Mutating a minibinder against GrpE

The target is the protein GrpE from the Parcubacteria group.

Target sequence: MTGKDKKNKDKSVGAEAFADDVSVEAEEAEESSFGGNISKLRERLKKCVAEKQEYLAGWQRAKADFINYKKAEDERFLGVSNLAKEAFVGEILPVLDSFHLSRESEAWDNGLRQVNKQLLSILEKNGLEIISPEGRDFDPNLHEAVEMVEGEEEALDGKVFDVIQKGYKLNGRLVRPARVRVKIFKTKT

Starting binder sequence: DDDDDDEARLLALLERFAAEMAKLRAQAEGLINKDMTSKERARELAKILLSAFKIFEEIQRELRR

Structure prediction before any mutation:
């Protein structure tokens, strides 16, 4: 019987009429077998230590489970963040193309140049890579040739002459190839 | 259950993000045929792009919560 409740005291009560008999007998046994009392106390201590070890093991398992849960949550967040980035890039690229085309008609003032610098910095921070391969070798994995232009210089064969539309990669994935014109040396045998 | 509620929140955020981006893209497309100078068009496109980045940064912040 353990009516605990802030008791205070009172084991003076008889609940102990039934537990009294037990208590009295225990005390008599204690007096007459001092070594048995110490042995009983050691047994209680061992049990208490074992119980603490069980709680500690339980707490350590819960801590490990929380750490693993947090790692999985971080991985899920990264996946959703990448999906949001891909959706964003898909919606913004046409607008960015239109913005850049405005520069071809009329030079930007300093304010617009600063905006463009800010936009590109944010895109690069989020893993966007621009593909604008003027003067480089044509690469069918990254470029789409919309026109082959005959040239007289063999050294320019297969080189990108003009970039009609910039390409983009996001986190190593091709979002859109660069659309380019390529020089070819047609009398090559 | 907690994962289901979090997934519903994330899906709702992505749907709102897609709707806001579609609105901004429609605004940009509306500028193509408008009678305006190239400089005026660039300024309006810059506003649209800056608004898009602001929304994007907000969604990234909400995804971290």
């Amino acid at each position: 019987m353990t009516g605990k409740d802030k008791k205070n005291k009172d084991k003076s009560v008889g609940a102990e009429a039934f537990a009294d008999d037990v208590s009295v007998e225990a005390e008599e046994a204690e007096e007459s077998s001092f070594g048995g009392n110490i042995s009983k106390l050691r047994e209680r201590l061992k049990k208490c230590v074992a119980e603490k070890q069980e709680y500690l093991a339980g707490w350590q398992r819960a801590k490990a489970d929380f750490i693993n849960y947090k790692k999985a949550e971080d991985e899920r967040f990264l996946g959703v963040s990448n999906l949001a980035k891909e959706a964003f890039v898909g919606e913004i690229l046409p607008v960015l193309d239109s913005f850049h085309l405005s520069r071809e008609s009329e030079a930007w003032d300093n304010g617009l140049r600063q905006v463009n610098k800010q936009l590109l910095s944010i895109l690069e921070k989020n893993g966007l890579e621009i593909i604008s391969p003027e003067g480089r070798d044509f690469d069918p994995n990254l470029h789409e040739a919309v026109e082959m232009v005959e040239g007289e210089e063999e050294a320019l064969d297969g080189k990108v002459f003009d970039v009609i539309q910039k390409g983009y990669k996001l986190n190593g994935r091709l979002v859109r190839p660069a659309r380019v014109r390529v020089k070819i040396f047609k009398t090559k045998t | 259950d907690d994962d289901d509620d979090d997934e519903a929140r994330l899906l709702a955020l992505l749907e709102r993000f897609a709707a806001e981006m579609a609105k901004l893209r429609a605004q940009a497309e509306g500028l193509i045929n408008k009678d305006m100078t190239s400089k005026e068009r660039a300024r309006e496109l810059a506003k649209i792009l800056l608004s898009a980045f602001k929304i994007f940064e907000e969604i990234q912040r909400e995804l971290r919560r």

Every structure and outcome here is a computed prediction, and none comes from an experiment.

We begin with the starting binder as the reference and make K39E, F56G and Q60F. K39 only grazes the target's E106 and D109, F56 rests against its K85, F88 and N126, and Q60 hydrogen-bonds to its S81. Predicted affinity decreases sharply, and no reliable binding pose emerges. Glycine removes an aromatic ring and tends to loosen a helix, while phenylalanine cannot make the glutamine's hydrogen bond. Either could contribute. We keep the reference.

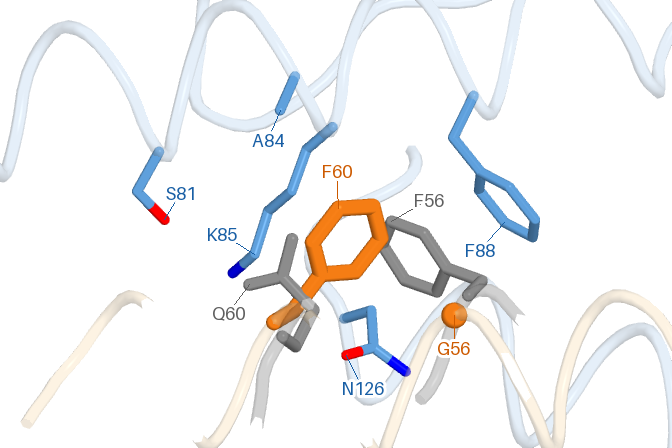
Q60F and F56G near the target's S81, K85, F88 and N126, with old side chains gray, new ones orange and target residues blue. Each close-up shows one of several predicted models, with close polar atoms joined by dashes; the description keeps to bonds found in a majority of the models.

Next come F53Y, F56A and Q60R. Besides the same contacts at 56 and 60, this involves F53, which sits among the target's F88, L119, I122 and L123. The design is a far poorer predicted binder, with no trustworthy placement. Tyrosine may push a hydroxyl into an oily patch, just as alanine takes away the ring next door.

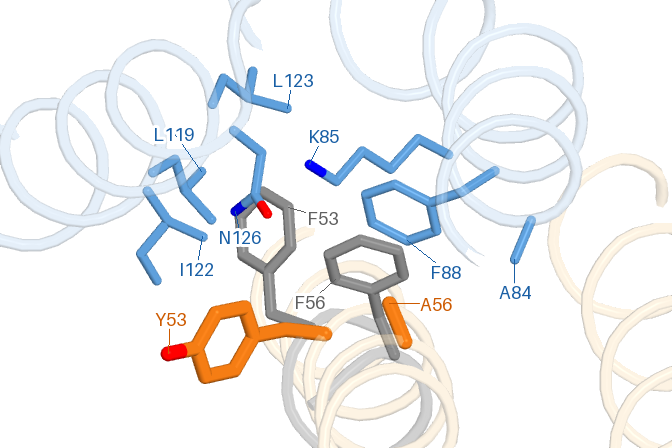
F53Y and F56A laid onto the earlier pose, near the target's F88, L119, I122 and L123.

Now take A42L, A52Y and F53D, all on the binder's second helix. A42 touches the target's L112, A52 brushes its F88 and I92, and F53 occupies that hydrophobic patch. Predicted affinity decreases steeply, and the pose is uncertain. Burying aspartate's charge would be costly, and the larger replacements for the alanines may not fit.

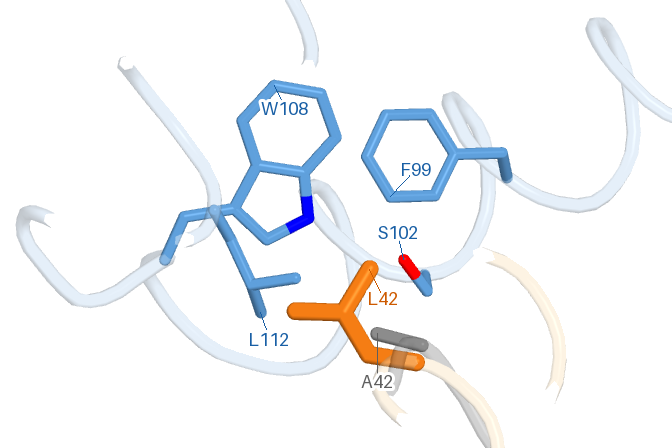
A42L laid onto the earlier pose, near the target's F99, W108 and L112.

Our next design combines M21I, L49I and F53A. M21, on the first helix, lies against the target's F88 and E91. L49 nestles among its I92, V95, L96, F99 and L119, a helical turn from F53. We get a much poorer predicted binder that cannot be placed with confidence. Isoleucine branches closer to the backbone than leucine does, so it may fit differently, and alanine at 53 probably leaves a hollow.

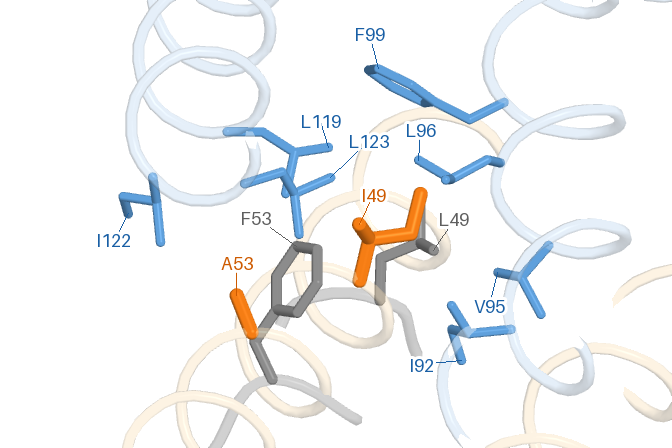
L49I and F53A beside the target's I92, L96, F99, L119 and I122.

What about L49I with F17I and F56A? L49 has the hydrophobic neighbors we just met, F17 contacts the target's A84 and F88, and F56 meets F88 as well. Predicted affinity decreases, again without a dependable pose. Removing both rings may leave the target's F88 poorly covered, though we cannot separate that from the mutation at 49.

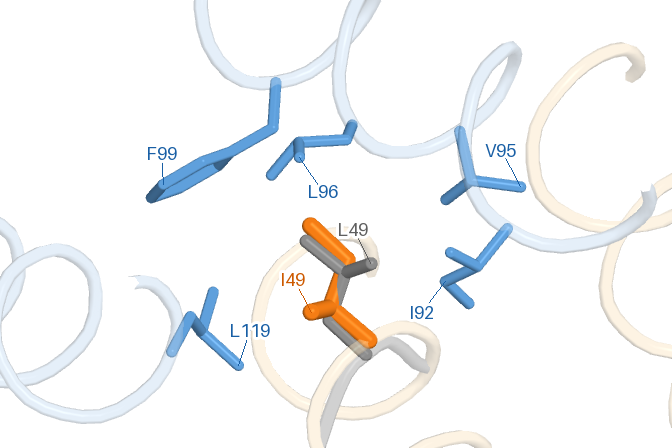
L49I laid onto the earlier pose, among the target's I92, V95, L96, F99 and L119.

We turn to F53L, E57Y and Q60R. F53 sits by the target's F88, L119, I122 and L123, E57 hardly reaches its I122, and Q60 bonds to its S81. This is a better predicted binder, and it becomes the reference. L53 keeps the contacts with F88, L119 and I122, though not L123. Y57 lies against I122 and hydrogen-bonds to the target's N126, and R60 also bonds to N126, in place of S81. The binder's L63 loses touch with S81 too. Tyrosine plausibly suits this spot because it offers a ring to a hydrophobic residue and a hydroxyl to a polar one, but the gain belongs to the mutations together.

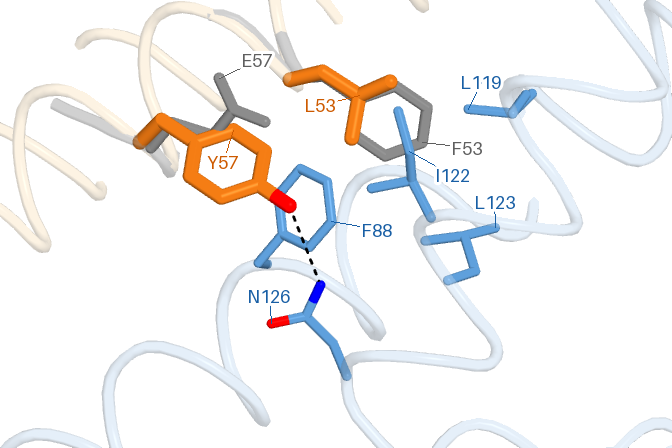
F53L and E57Y beside the target's F88, L119, I122 and N126.

From there we try L50E, F56K and R60F. L50 touches the target's V115, F56 its K85 and F88, and R60 hydrogen-bonds to its N126. Predicted affinity decreases greatly, leaving no credible pose. Charges replace hydrophobic side chains, including a lysine close to the target's own K85, and position 60 can no longer form its hydrogen bond. All are plausible costs.

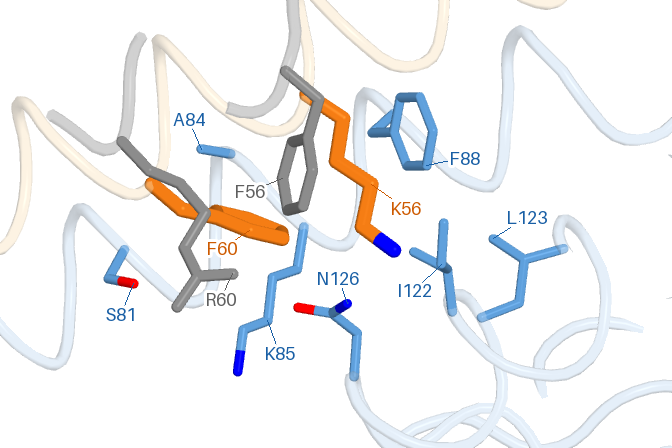
F56K and R60F laid onto the earlier pose, near the target's K85, F88 and N126.

Consider A28Y, A46Y and L53V. A28 lies against the target's V95, A46 against its F99, and L53 against its F88, L119 and I122. The result is a far poorer predicted binder whose position is unresolved. Where an alanine already touches the target there may be no room for tyrosine, and valine may be too short to do leucine's job.

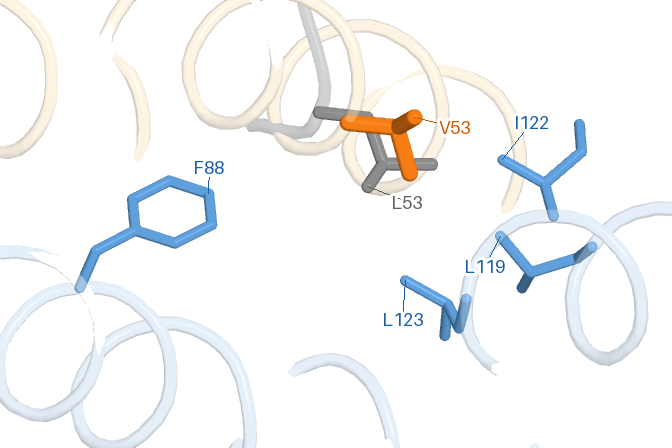
L53V near the target's F88, L119, I122 and L123.

Then we have M21S, A46R and F56Q. M21 and F56 both contact the target's F88, and A46 faces its F99. Here predicted affinity decreases by a wide margin, with no convincing pose. Each mutation puts a polar or charged group next to a target phenylalanine, which probably weakens the hydrophobic packing.

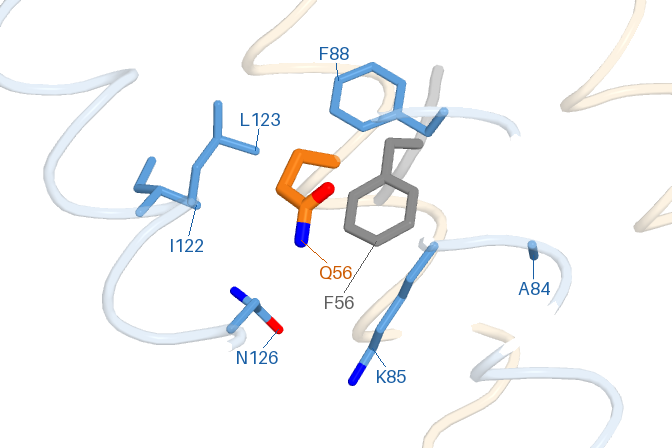
F56Q near the target's K85, F88 and N126.

Another design brings D6S, L49A and R64Y. D6 has no lasting target contact, L49 reaches the target's V95, L96, F99 and L119, and R64 leans on its F77. It is a much poorer predicted binder, and its placement is unreliable. The natural suspect is L49A, which would leave a gap in a well-enclosed spot, although it is not tested alone.

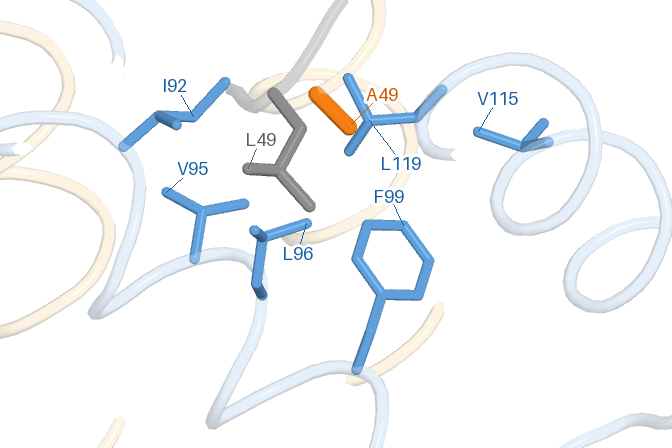
L49A among the target's V95, L96, F99 and L119.

Now for K39R, A52I and F56M. K39 skims the target's A107, A52 lightly touches its F88 and I92, and F56 presses against its K85 and F88. Predicted affinity decreases heavily, and no clear pose is found. Charge and hydrophobic character are preserved, so shape may be the issue: methionine lacks a flat ring, and isoleucine could crowd position 52.

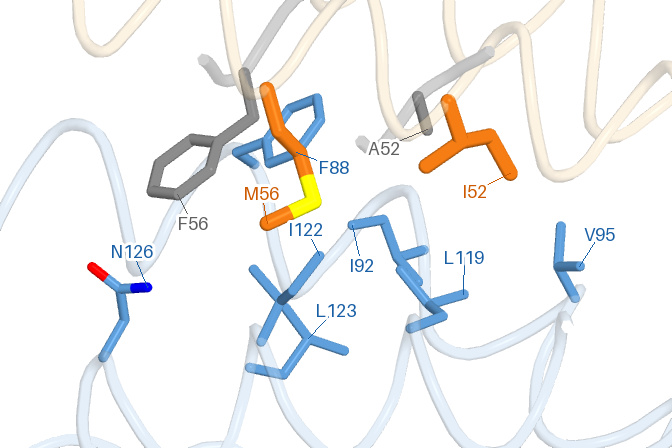
F56M and A52I near the target's F88, I92 and N126.

We move to L45H, R60K and L63Q. L45 rests on the target's S98 and F99, R60 bonds to its N126, and L63 touches its V80. This gives a far poorer predicted binder with no settled pose. Leucines near opposite ends of the second helix become polar, which may loosen both ends, and lysine may not reproduce arginine's hydrogen bond.

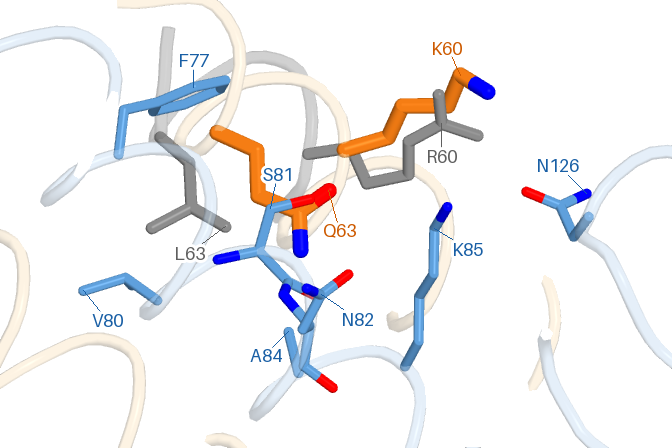
L63Q and R60K laid onto the earlier pose, near the target's F77, V80, S81 and N126.

Take L10R, G30A and S38E. Neither L10 nor G30 contacts the target consistently, and S38 just brushes its S105 and A107. Predicted affinity increases, and we adopt this design as the reference. R10 forms a salt bridge with the target's E73 and lies against its V80, E38 rests on its S105, and the binder's L49 regains contact with I92. Arginine seems well suited here, with a long stem for the valine and a positive tip for the glutamate. A30 still makes no steady contact, though alanine could stabilize the helix. We cannot divide the credit among them.

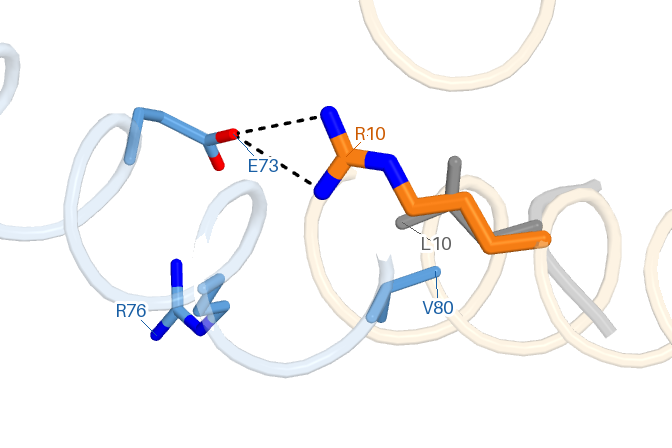
L10R near the target's E73, R76 and V80.

On that background we make A28G, I32K and R60Q. A28 contacts the target's V95, I32 has no steady partner, and R60 bonds to its N126. The design is a better predicted binder and takes over as the reference. Q60, the original residue, hydrogen-bonds to the target's S81 again, while G28 and K32 only graze its V95 and S98, respectively. The binder's F17 gains contact with the target's A87, and R25 with its E91, although R10 now sits near the like-charged R76. The first helix may have settled slightly differently, but the contacts do not clearly explain the gain.

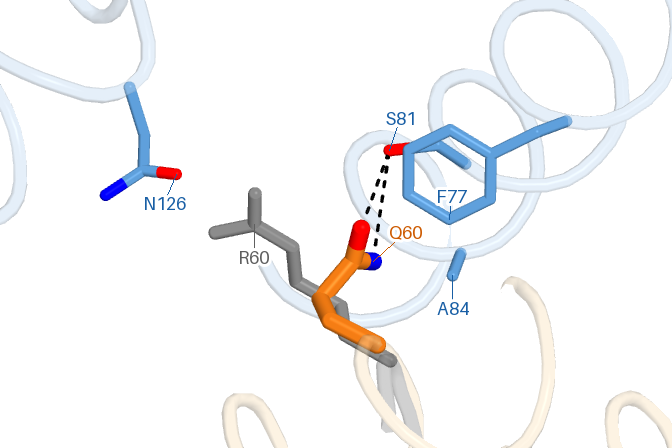
R60Q near the target's F77, S81, A84 and N126.

We also try L14A, R43K and I59A. L14 lies against the target's V80, L83 and A84, R43 forms a salt bridge with its D109 and touches its L112, and I59 has no regular contact. Predicted affinity decreases, so the reference stands. A14 scarcely reaches V80, K43 keeps L112 but loses the salt bridge, and A59 remains out of contact. The binder's F17 also loses A87. A new salt bridge from the binder's E7 to the target's R76 apparently cannot make up for what the shorter side chains give up.

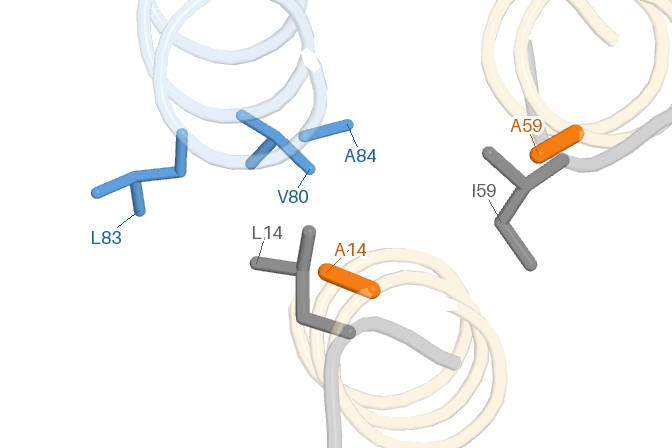
L14A and I59A, with the target's V80, L83 and A84.

The best design overall is therefore the one that introduced A28G, I32K and R60Q. It also carries L10R, G30A, S38E, F53L and E57Y, and position 60 is back to its starting glutamine. It is a far better predicted binder than the start, with a confidently modelled interface.

Final binder sequence: DDDDDDEARRLALLERFAAEMAKLRAQGEALKNKDMTEKERARELAKILLSALKIFYEIQRELRR

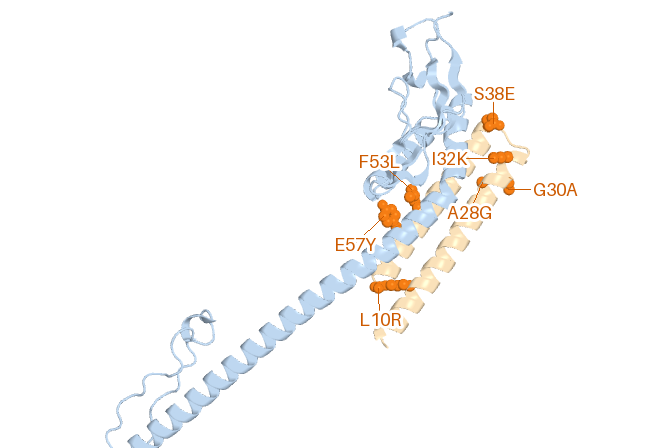
The final complex, with the target pale blue, the binder pale orange and side chains that differ from the start as orange spheres.

So what does this target want? Since the mutations always come in groups, our conclusions about single positions are inferences. The predictions favor a hydrophobic face that covers the target from V80 and F88 through F99 to L119 and I122. On the binder, that means L14, F17 and M21 on the first helix, and L45, L49, L50, L53, F56 and L63 on the second. Every design that replaces L49 or F56 is a poorer predicted binder, even with a similar side chain. Position 53 accommodates leucine or phenylalanine, and alanine appears to suit the close quarters at 42, 46 and 52.

Around that face, the predictions favor polar groups with a partner within reach: the binder's R10 with the target's E73, R25 with E91, R43 with D109, Y57 with N126, and Q60 with S81. Arginine at 60, bonding to N126, is also workable. They argue against hollowing out the hydrophobic face, putting charged or polar groups into it, or forcing bulky side chains into places where an alanine already meets the target.